Engineer: How does the starting design sit? It is a 77-residue minibinder against Peptidase P60 from Alphaproteobacteria.

Target sequence: MMSMQMEVVTEAKSWLGTPYRHQASLKHVGCDCLGLLRGVWREVKGDEPELAPPYAPRWSDATKNDLLLEMAERNFCRKSQGAEIEVGDILLFKYRQNLPTRHVAIAISSDEFIHAYAGRGVVVNSFSAWWQRHMAGHFSWHYAAKS

Starting binder: NDEEEFVEFAFAMFKEEVEENWDRFAEFADDPEVRRLMEEFAEFMKKENVTLKEVLRMFDELVELLDRVDELEEARQ

Backbone model:
Amino acid sequence: MMSMQMEVVTEAKSWLGTPYRHQASLKHVGCDCLGLLRGVWREVKGDEPELAPPYAPRWSDATKNDLLLEMAERNFCRKSQGAEIEVGDILLFKYRQNLPTRHVAIAISSDEFIHAYAGRGVVVNSFSAWWQRHMAGHFSWHYAAKS
Amino acid sequence: NDEEEFVEFAFAMFKEEVEENWDRFAEFADDPEVRRLMEEFAEFMKKENVTLKEVLRMFDELVELLDRVDELEEARQ
Repeated sequence: MMSMQMEVVTEAKSWLGTPYRHQASLKHVGCDCLGLLRGVWREVKGDEPELAPPYAPRWSDATKNDLLLEMAERNFCRKSQGAEIEVGDILLFKYRQNLPTRHVAIAISSDEFIHAYAGRGVVVNSFSAWWQRHMAGHFSWHYAAKS
Repeated sequence: NDEEEFVEFAFAMFKEEVEENWDRFAEFADDPEVRRLMEEFAEFMKKENVTLKEVLRMFDELVELLDRVDELEEARQ
């Protein structure tokens, strides 16, 4: 029986090469960074717990309330800063400390992650020092089975 | 190198954020601050090579433009 962490990684890798498309979540057709996570979530946990991803109608609302980080805190287990990166973990990033969290990725090993970004689609990157400096959150999946 | 990889990501995402909101900004282009920032972004996005400091500064400016547009939209209500 495959662990949930391995189910997450296997599913995430199956999205490789999906083109970037804002607010989309369609494997091999288009997704953004959250769309990749939503796609993996649907496969591993069934229906999404939230009907829509956290998307503020105004940027100033998003700046005051870090909606992506709050969504992650509601749906995943937060790990301590400096905790070991394990396969399947959810990684959140900021462009600057005073901005809201705007990017999410899925760890596929201790030093690589999969994510989607404009111009590249779904790709693998190494978890270099620059990504580490911009990490805003580190989470693991719950074992609460959906199906 | 690692910095160049991250800069490529950050610049690509900056351009995406601006492009996704461009029509929303353009609605308020009569506002001098909105127009100034739109012109600055248009010139910045034409560059082939940028530094990390430049991209991060431009994200700060993007937040300011989005806040300004939010204010102008609220004022119309």

Analyst: All structures and binding effects here come from a prediction model, not from laboratory tests. The binder uses helices 1 and 3. On helix 1, Phe6 meets the target's Trp130, Trp131 and His134, while Phe9 sits among its Tyr95, His103, His115, Tyr117 and Trp131. Met13 and Glu16 continue along that helix. Helix 3 runs from the target's Trp130 past Tyr95 and Arg96 to the loop holding Arg58, Trp59 and Ser60. Binder carboxylates form salt bridges with several target arginines.

Engineer: What does the first step, p.Glu8Asn + p.Phe9Ser, do?

Analyst: By the model, the design is far less likely to bind. Originally Glu8 pairs with the target's Arg120 and Phe9 fills an aromatic pocket. The variant cannot be placed reliably, so its contacts are unknown. Losing the charge, the ring or both could be responsible. The starting design remains the incumbent, the best so far.

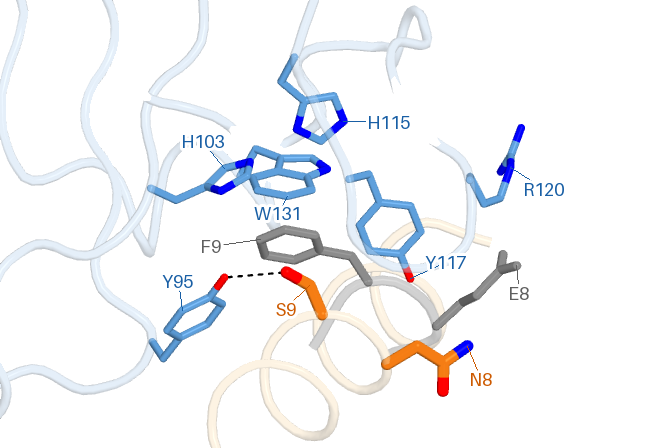
Replacements p.Glu8Asn + p.Phe9Ser, with old side chains gray, new ones orange and target residues blue, including Tyr95, Tyr117, Arg120 and Trp131. In every panel, a dashed line is a polar contact in that particular model; some don't hold up in repeat predictions, and the text doesn't count them.

Engineer: And p.Asp60Asn + p.Glu74Pro, on helix 3?

Analyst: The predicted chance of binding is about the same, so neither is kept. Asn60 turns a salt bridge with the target's Arg96 into a hydrogen bond, and Pro74 gives up the bridge to the target's Arg58. Neither charge pair seems essential.

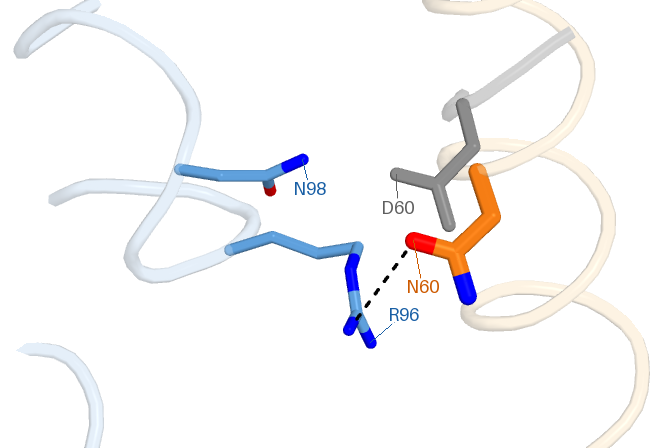
Replacement p.Asp60Asn beside target Arg96 and Asn98.

Engineer: What about p.Glu16Trp + p.Asp60His?

Analyst: That pair is less likely to bind, by the model, and is dropped. Trp16 retains the target's Tyr20 and Ala118 and reaches its His22, which the binder's Glu20 stops resting against. His60 touches the target's Arg96 without a salt bridge. The bulky tryptophan may displace its neighbour, but the two effects are not separated.

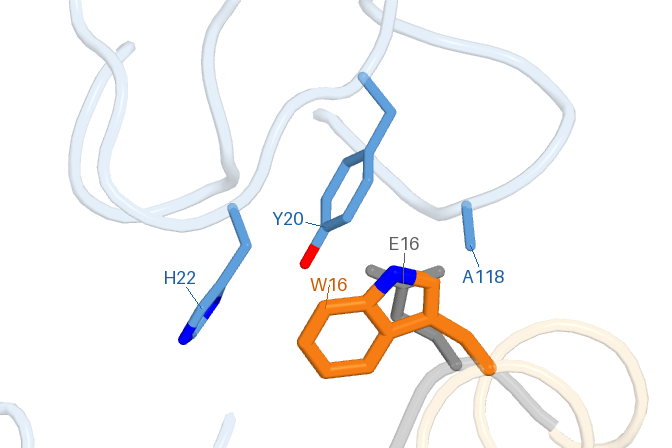
Replacement p.Glu16Trp with target Tyr20, His22 and Ala118.

Engineer: How does p.Phe59Ile + p.Val63Ala fare?

Analyst: The model finds it more likely to bind, and it becomes the incumbent. The binder's Phe59 lies against the target's Tyr95, whereas Ile59 reaches both Tyr95 and the target's Trp59. Ala63 stays on that tryptophan but releases the target's Leu99. Smaller nonpolar side chains may let helix 3 settle better, though neither can be credited alone.

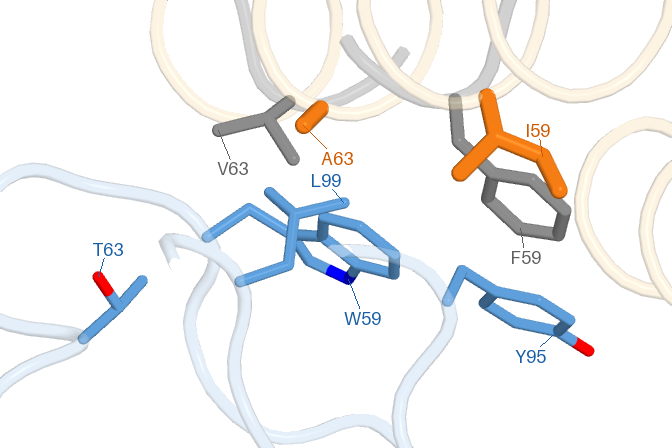
Replacements p.Phe59Ile + p.Val63Ala near target Trp59, Tyr95 and Leu99.

Engineer: From there, what of p.Leu56Glu + p.Ala63Val?

Analyst: Binding becomes less likely in the model, so the incumbent stays. Leu56 rests against the target's Arg96, but Glu56 finds no lasting partner despite its complementary charge. Val63 touches the target's Leu99 instead of Trp59. The binder's Phe9 and Met13 also lose aromatic neighbours, suggesting that the disturbance spreads to helix 1.

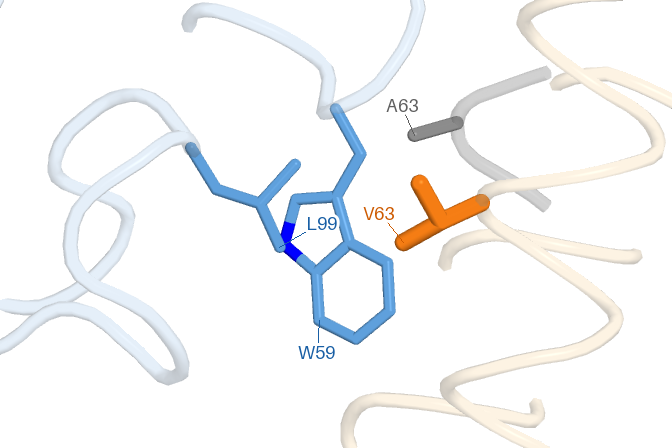
Replacement p.Ala63Val with target Trp59 and Leu99.

Engineer: What happens with p.Phe6Leu + p.Glu74Asp?

Analyst: It is much less likely to bind, the model says, and is discarded. Phe6 spans the target's Trp130, Trp131 and His134, while Leu6 holds only Trp130, and the binder shifts. Asp74 loses what was only a glancing contact with the target's Arg58. The missing ring is the likelier cause, although it is not isolated.

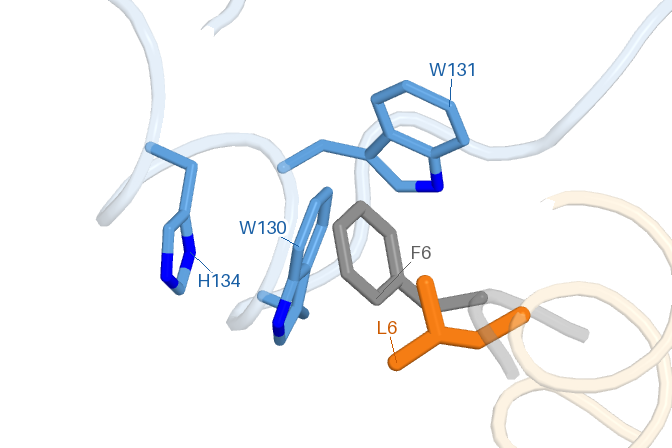
Replacement p.Phe6Leu with target Trp130, Trp131 and His134.

Engineer: And p.Met13Ile on its own?

Analyst: The modelled likelihood of binding falls sharply, and methionine stays. In the incumbent, Met13 reaches the target's Tyr20, Tyr117 and Ala118. Ile13 touches the target's Tyr95 instead, and the binder's Phe9 loses that tyrosine. This spot probably needs a long, flexible chain, which a branched one of similar greasiness cannot imitate.

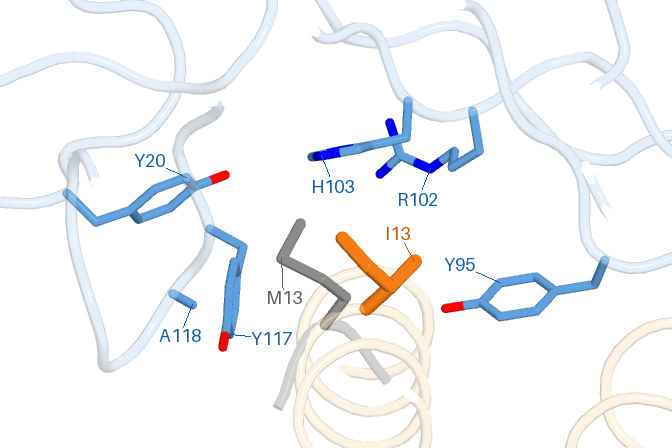
Replacement p.Met13Ile among target residues including Tyr20, Tyr95, Tyr117 and Ala118.

Engineer: Where does p.Glu20Leu + p.Asp67Ser lead?

Analyst: To a design more likely to bind, by the model, and both replacements carry forward. Leu20 lies against the target's His22 as the glutamate does, while Ser67 gives up the aspartate's contact with the target's Ser60. Leucine may suit the histidine ring better, or shedding negative charge may help. The contacts don't settle it.

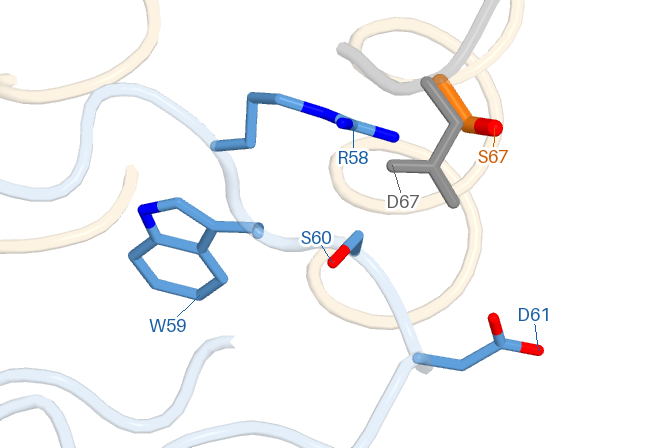
Replacement p.Asp67Ser near target Arg58, Trp59, Ser60 and Asp61.

Engineer: What about p.Lys47Arg?

Analyst: The model sees essentially no change in the chance of binding. This binder loop position has no persistent target contact with either residue, and the charge is conserved. The incumbent stands.

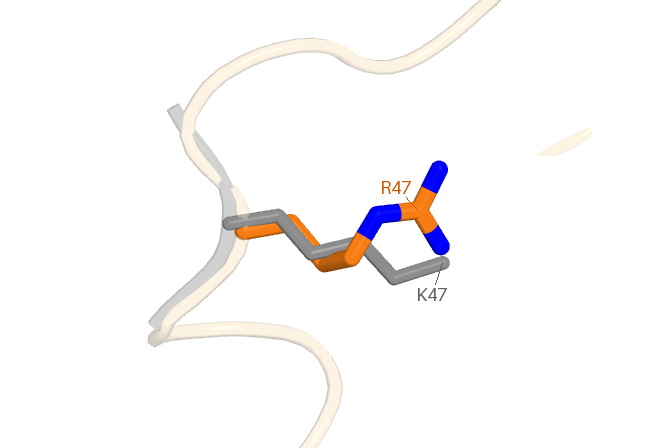
Replacement p.Lys47Arg, with no target residue close enough to draw.

Engineer: And p.Asp60Phe?

Analyst: It is about as likely to bind as the incumbent, by the model, and is not adopted. The salt bridge to the target's Arg96 gives way to a ring against that arginine, which the binder's Leu56 no longer touches. Again the bridge appears replaceable.

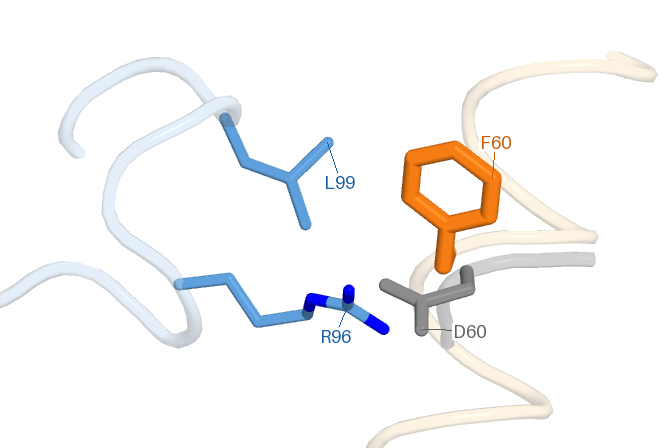
Replacement p.Asp60Phe with target Arg96 and Leu99.

Engineer: How about p.Leu52Phe?

Analyst: Predicted binding is no more or less likely, so leucine stays. Phe52 adds the target's Tyr95 and His134 to the existing Trp130 contact. Meanwhile the binder's Phe9 loses the target's His115, and its Glu17 loses the bridge to the target's Arg102. Local gains may be cancelled by losses along helix 1.

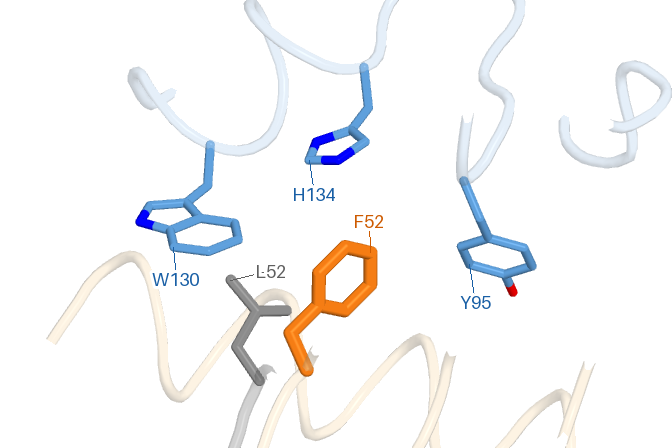
Replacement p.Leu52Phe with target Tyr95, Trp130 and His134.

Engineer: What comes of p.Met13Asn + p.Leu56Glu?

Analyst: The model rates it less likely to bind, and it is set aside. Asn13 holds none of methionine's partners, the target's Tyr20, Tyr117 and Ala118. Glu56 keeps the target's Tyr95 but loses Arg96. This fits a need for reach at binder position 13, though Glu56 may share the blame.

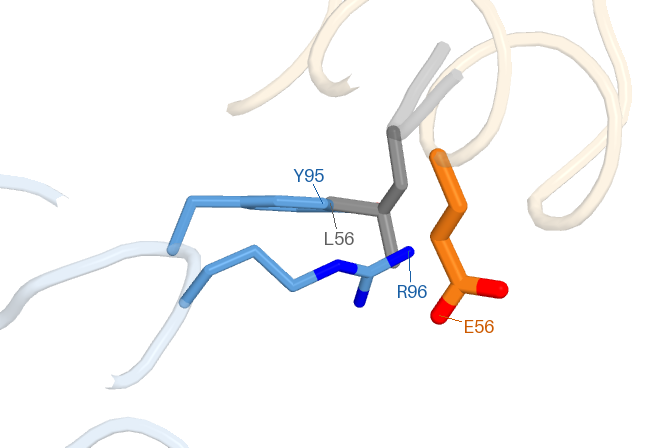
Replacement p.Leu56Glu with target Tyr95 and Arg96.

Engineer: And p.Glu3Lys + p.Phe9Leu?

Analyst: Binding is far less likely, by the model, so both are dropped. Lys3 still touches the target's Trp130, as Glu3 does. Leu9 keeps the target's His103, Tyr117 and Trp131 but misses Tyr95 and His115. Leucine probably underfills a pocket suited to a flat ring, although the charge reversal could contribute.

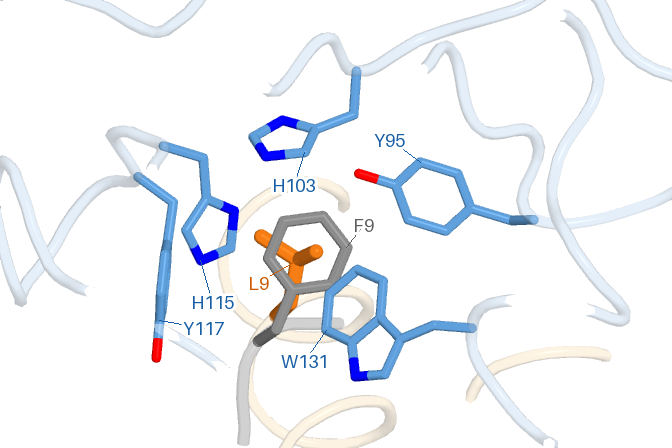
Replacement p.Phe9Leu with target Tyr95, His103, His115, Tyr117 and Trp131.

Engineer: What does p.Glu17Asn + p.Leu66Met do?

Analyst: It leaves the modelled chance of binding roughly level, and the incumbent continues. Asn17 gives up both a hydrogen bond to the target's Trp59 and the salt bridge to its Arg102. Met66 stays against that tryptophan, and the backbone of the binder's Ala63 gains a hydrogen bond to it. Either Glu17 matters little or its loss is offset.

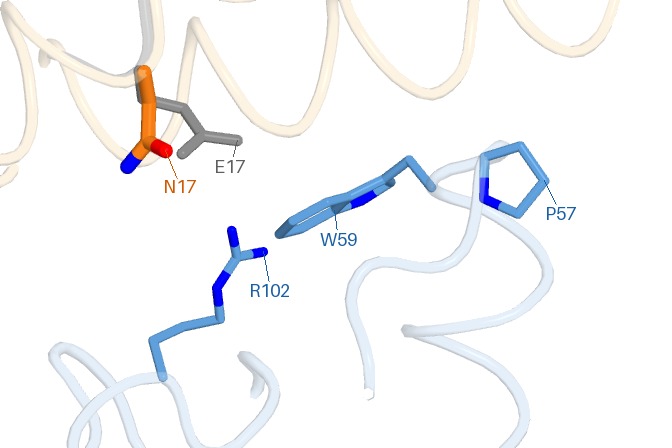
Replacement p.Glu17Asn near target Pro57, Trp59 and Arg102.

Engineer: And p.Phe9Thr alone?

Analyst: By the model, it is less likely to bind, and phenylalanine stays. Thr9 retains only Tyr117 and Trp131 of the target's pocket, and the binder's Met13 leaves its usual partners for the target's Tyr95. This step isolates position 9, suggesting that its ring both fills the pocket and positions the neighbouring helix turn.

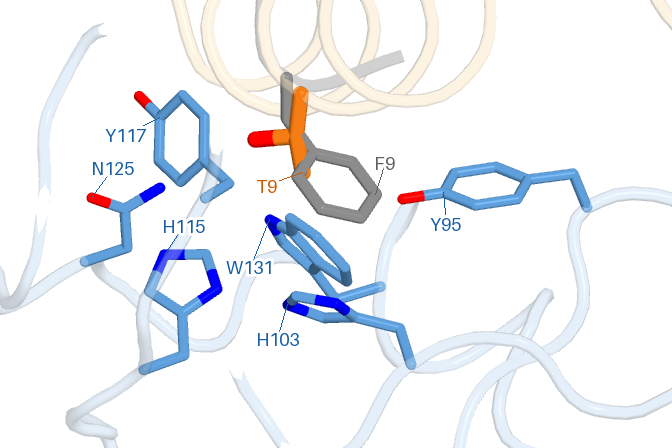
Replacement p.Phe9Thr among target residues including Tyr95, His103, His115, Tyr117 and Trp131.

Engineer: What about p.Leu66Asp?

Analyst: This one is more likely to bind, according to the model, and takes over as incumbent. Leu66 simply rests against the target's Trp59. Asp66 keeps that contact and adds a hydrogen bond to the tryptophan's backbone. A carboxylate is a good acceptor for an exposed loop amide, which plausibly explains the gain.

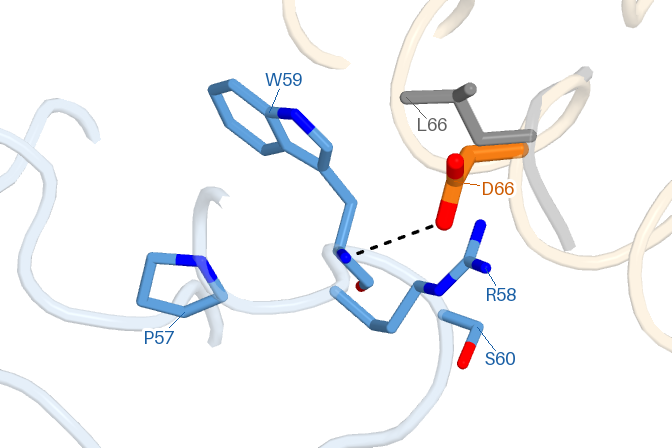
Replacement p.Leu66Asp beside target Pro57, Arg58, Trp59 and Ser60.

Engineer: How does p.Asp2Gly compare?

Analyst: Its predicted likelihood of binding is much the same, and it is not kept. Asp2 leans on the target's Ser128, whereas Gly2 merely grazes Ser128 and Trp130. This side chain at the helix tip seems to contribute little.

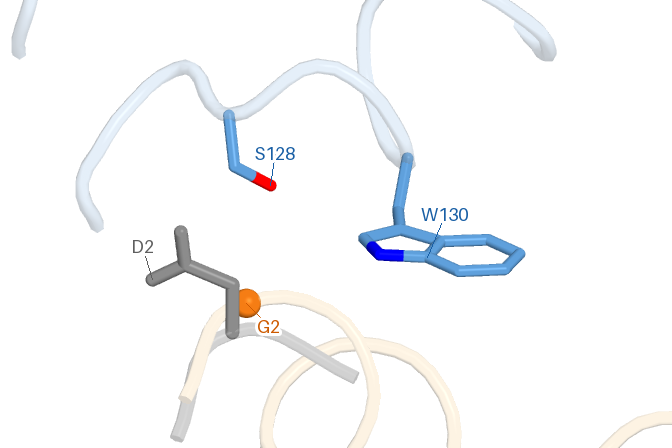
Replacement p.Asp2Gly near target Ser128 and Trp130.

Engineer: And p.Phe9Ile + p.Leu52Ser?

Analyst: The model makes binding far less likely, so the incumbent holds. Ile9 keeps the target's His115, Tyr117 and Trp131 but loses Tyr95 and His103. Ser52 still touches the target's Trp130, with less nonpolar surface than leucine. Both may cost something, and the result fits the pocket's apparent preference for a ring.

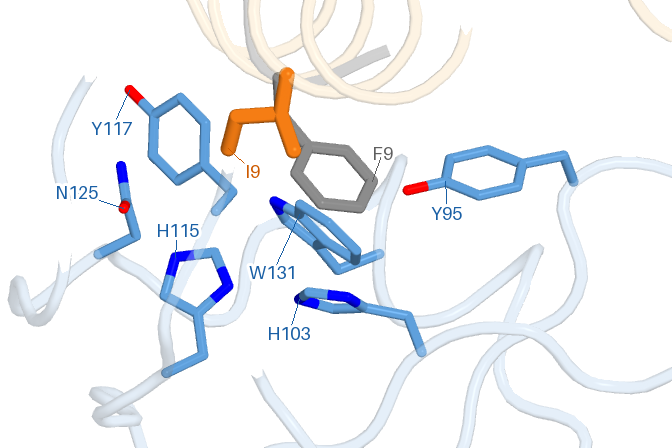
Replacement p.Phe9Ile among target residues including Tyr95, His103, His115, Tyr117 and Trp131.

Engineer: What happens with p.Glu16Pro?

Analyst: It is much less likely to bind, by the model, and is rejected. Glu16 lies against the target's Tyr20 and Ala118, but the proline variant has no dependable placement. Proline lacks the backbone hydrogen that a helix needs, so it probably distorts helix 1.

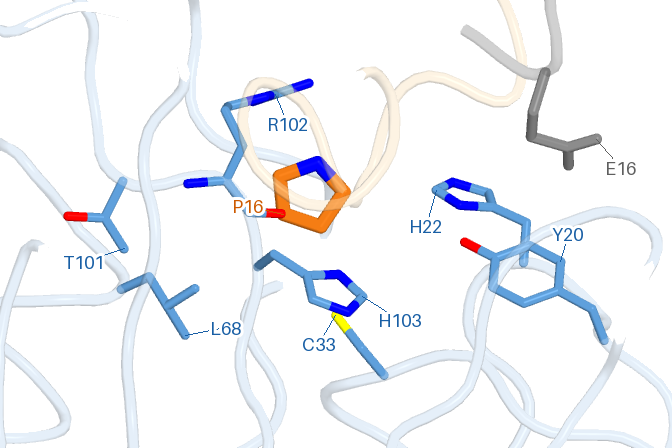
Replacement p.Glu16Pro, laid onto the earlier design's pose, near target residues including Tyr20, His22, Arg102 and His103.

Engineer: Which design is best overall?

Analyst: The one carrying p.Glu20Leu + p.Phe59Ile + p.Val63Ala + p.Leu66Asp + p.Asp67Ser. By the model, it is far more likely to bind than the start, and its interface is predicted with confidence.

Final binder: NDEEEFVEFAFAMFKEEVELNWDRFAEFADDPEVRRLMEEFAEFMKKENVTLKEVLRMIDELAELDSRVDELEEARQ

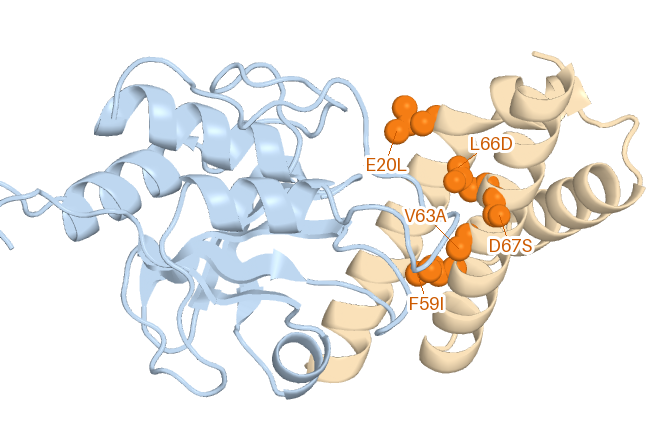
The final complex, target pale blue and binder pale orange, with side chains that differ from the start as orange spheres.

Engineer: So what does this target want from a binder?

Analyst: The predictions favor an intact helix 1 with phenylalanine at position 9, in the pocket around the target's Tyr95, His115 and Tyr117, and flexible methionine at 13, reaching its Tyr20 and Ala118. Phenylalanine at 6 also seems to suit the target's Trp130, Trp131 and His134, though that evidence comes from a paired replacement.

On helix 3, they favor isoleucine at 59 together with alanine at 63, both against the target's Trp59, and aspartate at 66 to bond with its backbone. Binder Leu20, against the target's His22, is favored in combination with Ser67. Binder positions 2, 47 and 60 tolerate change, and the salt bridges from 17, 60 and 74 look negotiable.

The predictions argue against smaller, nonaromatic side chains at 9, shorter or branched ones at 13, and proline at 16. Leucine at 6 and glutamate at 56 are also suspect, although neither appears alone.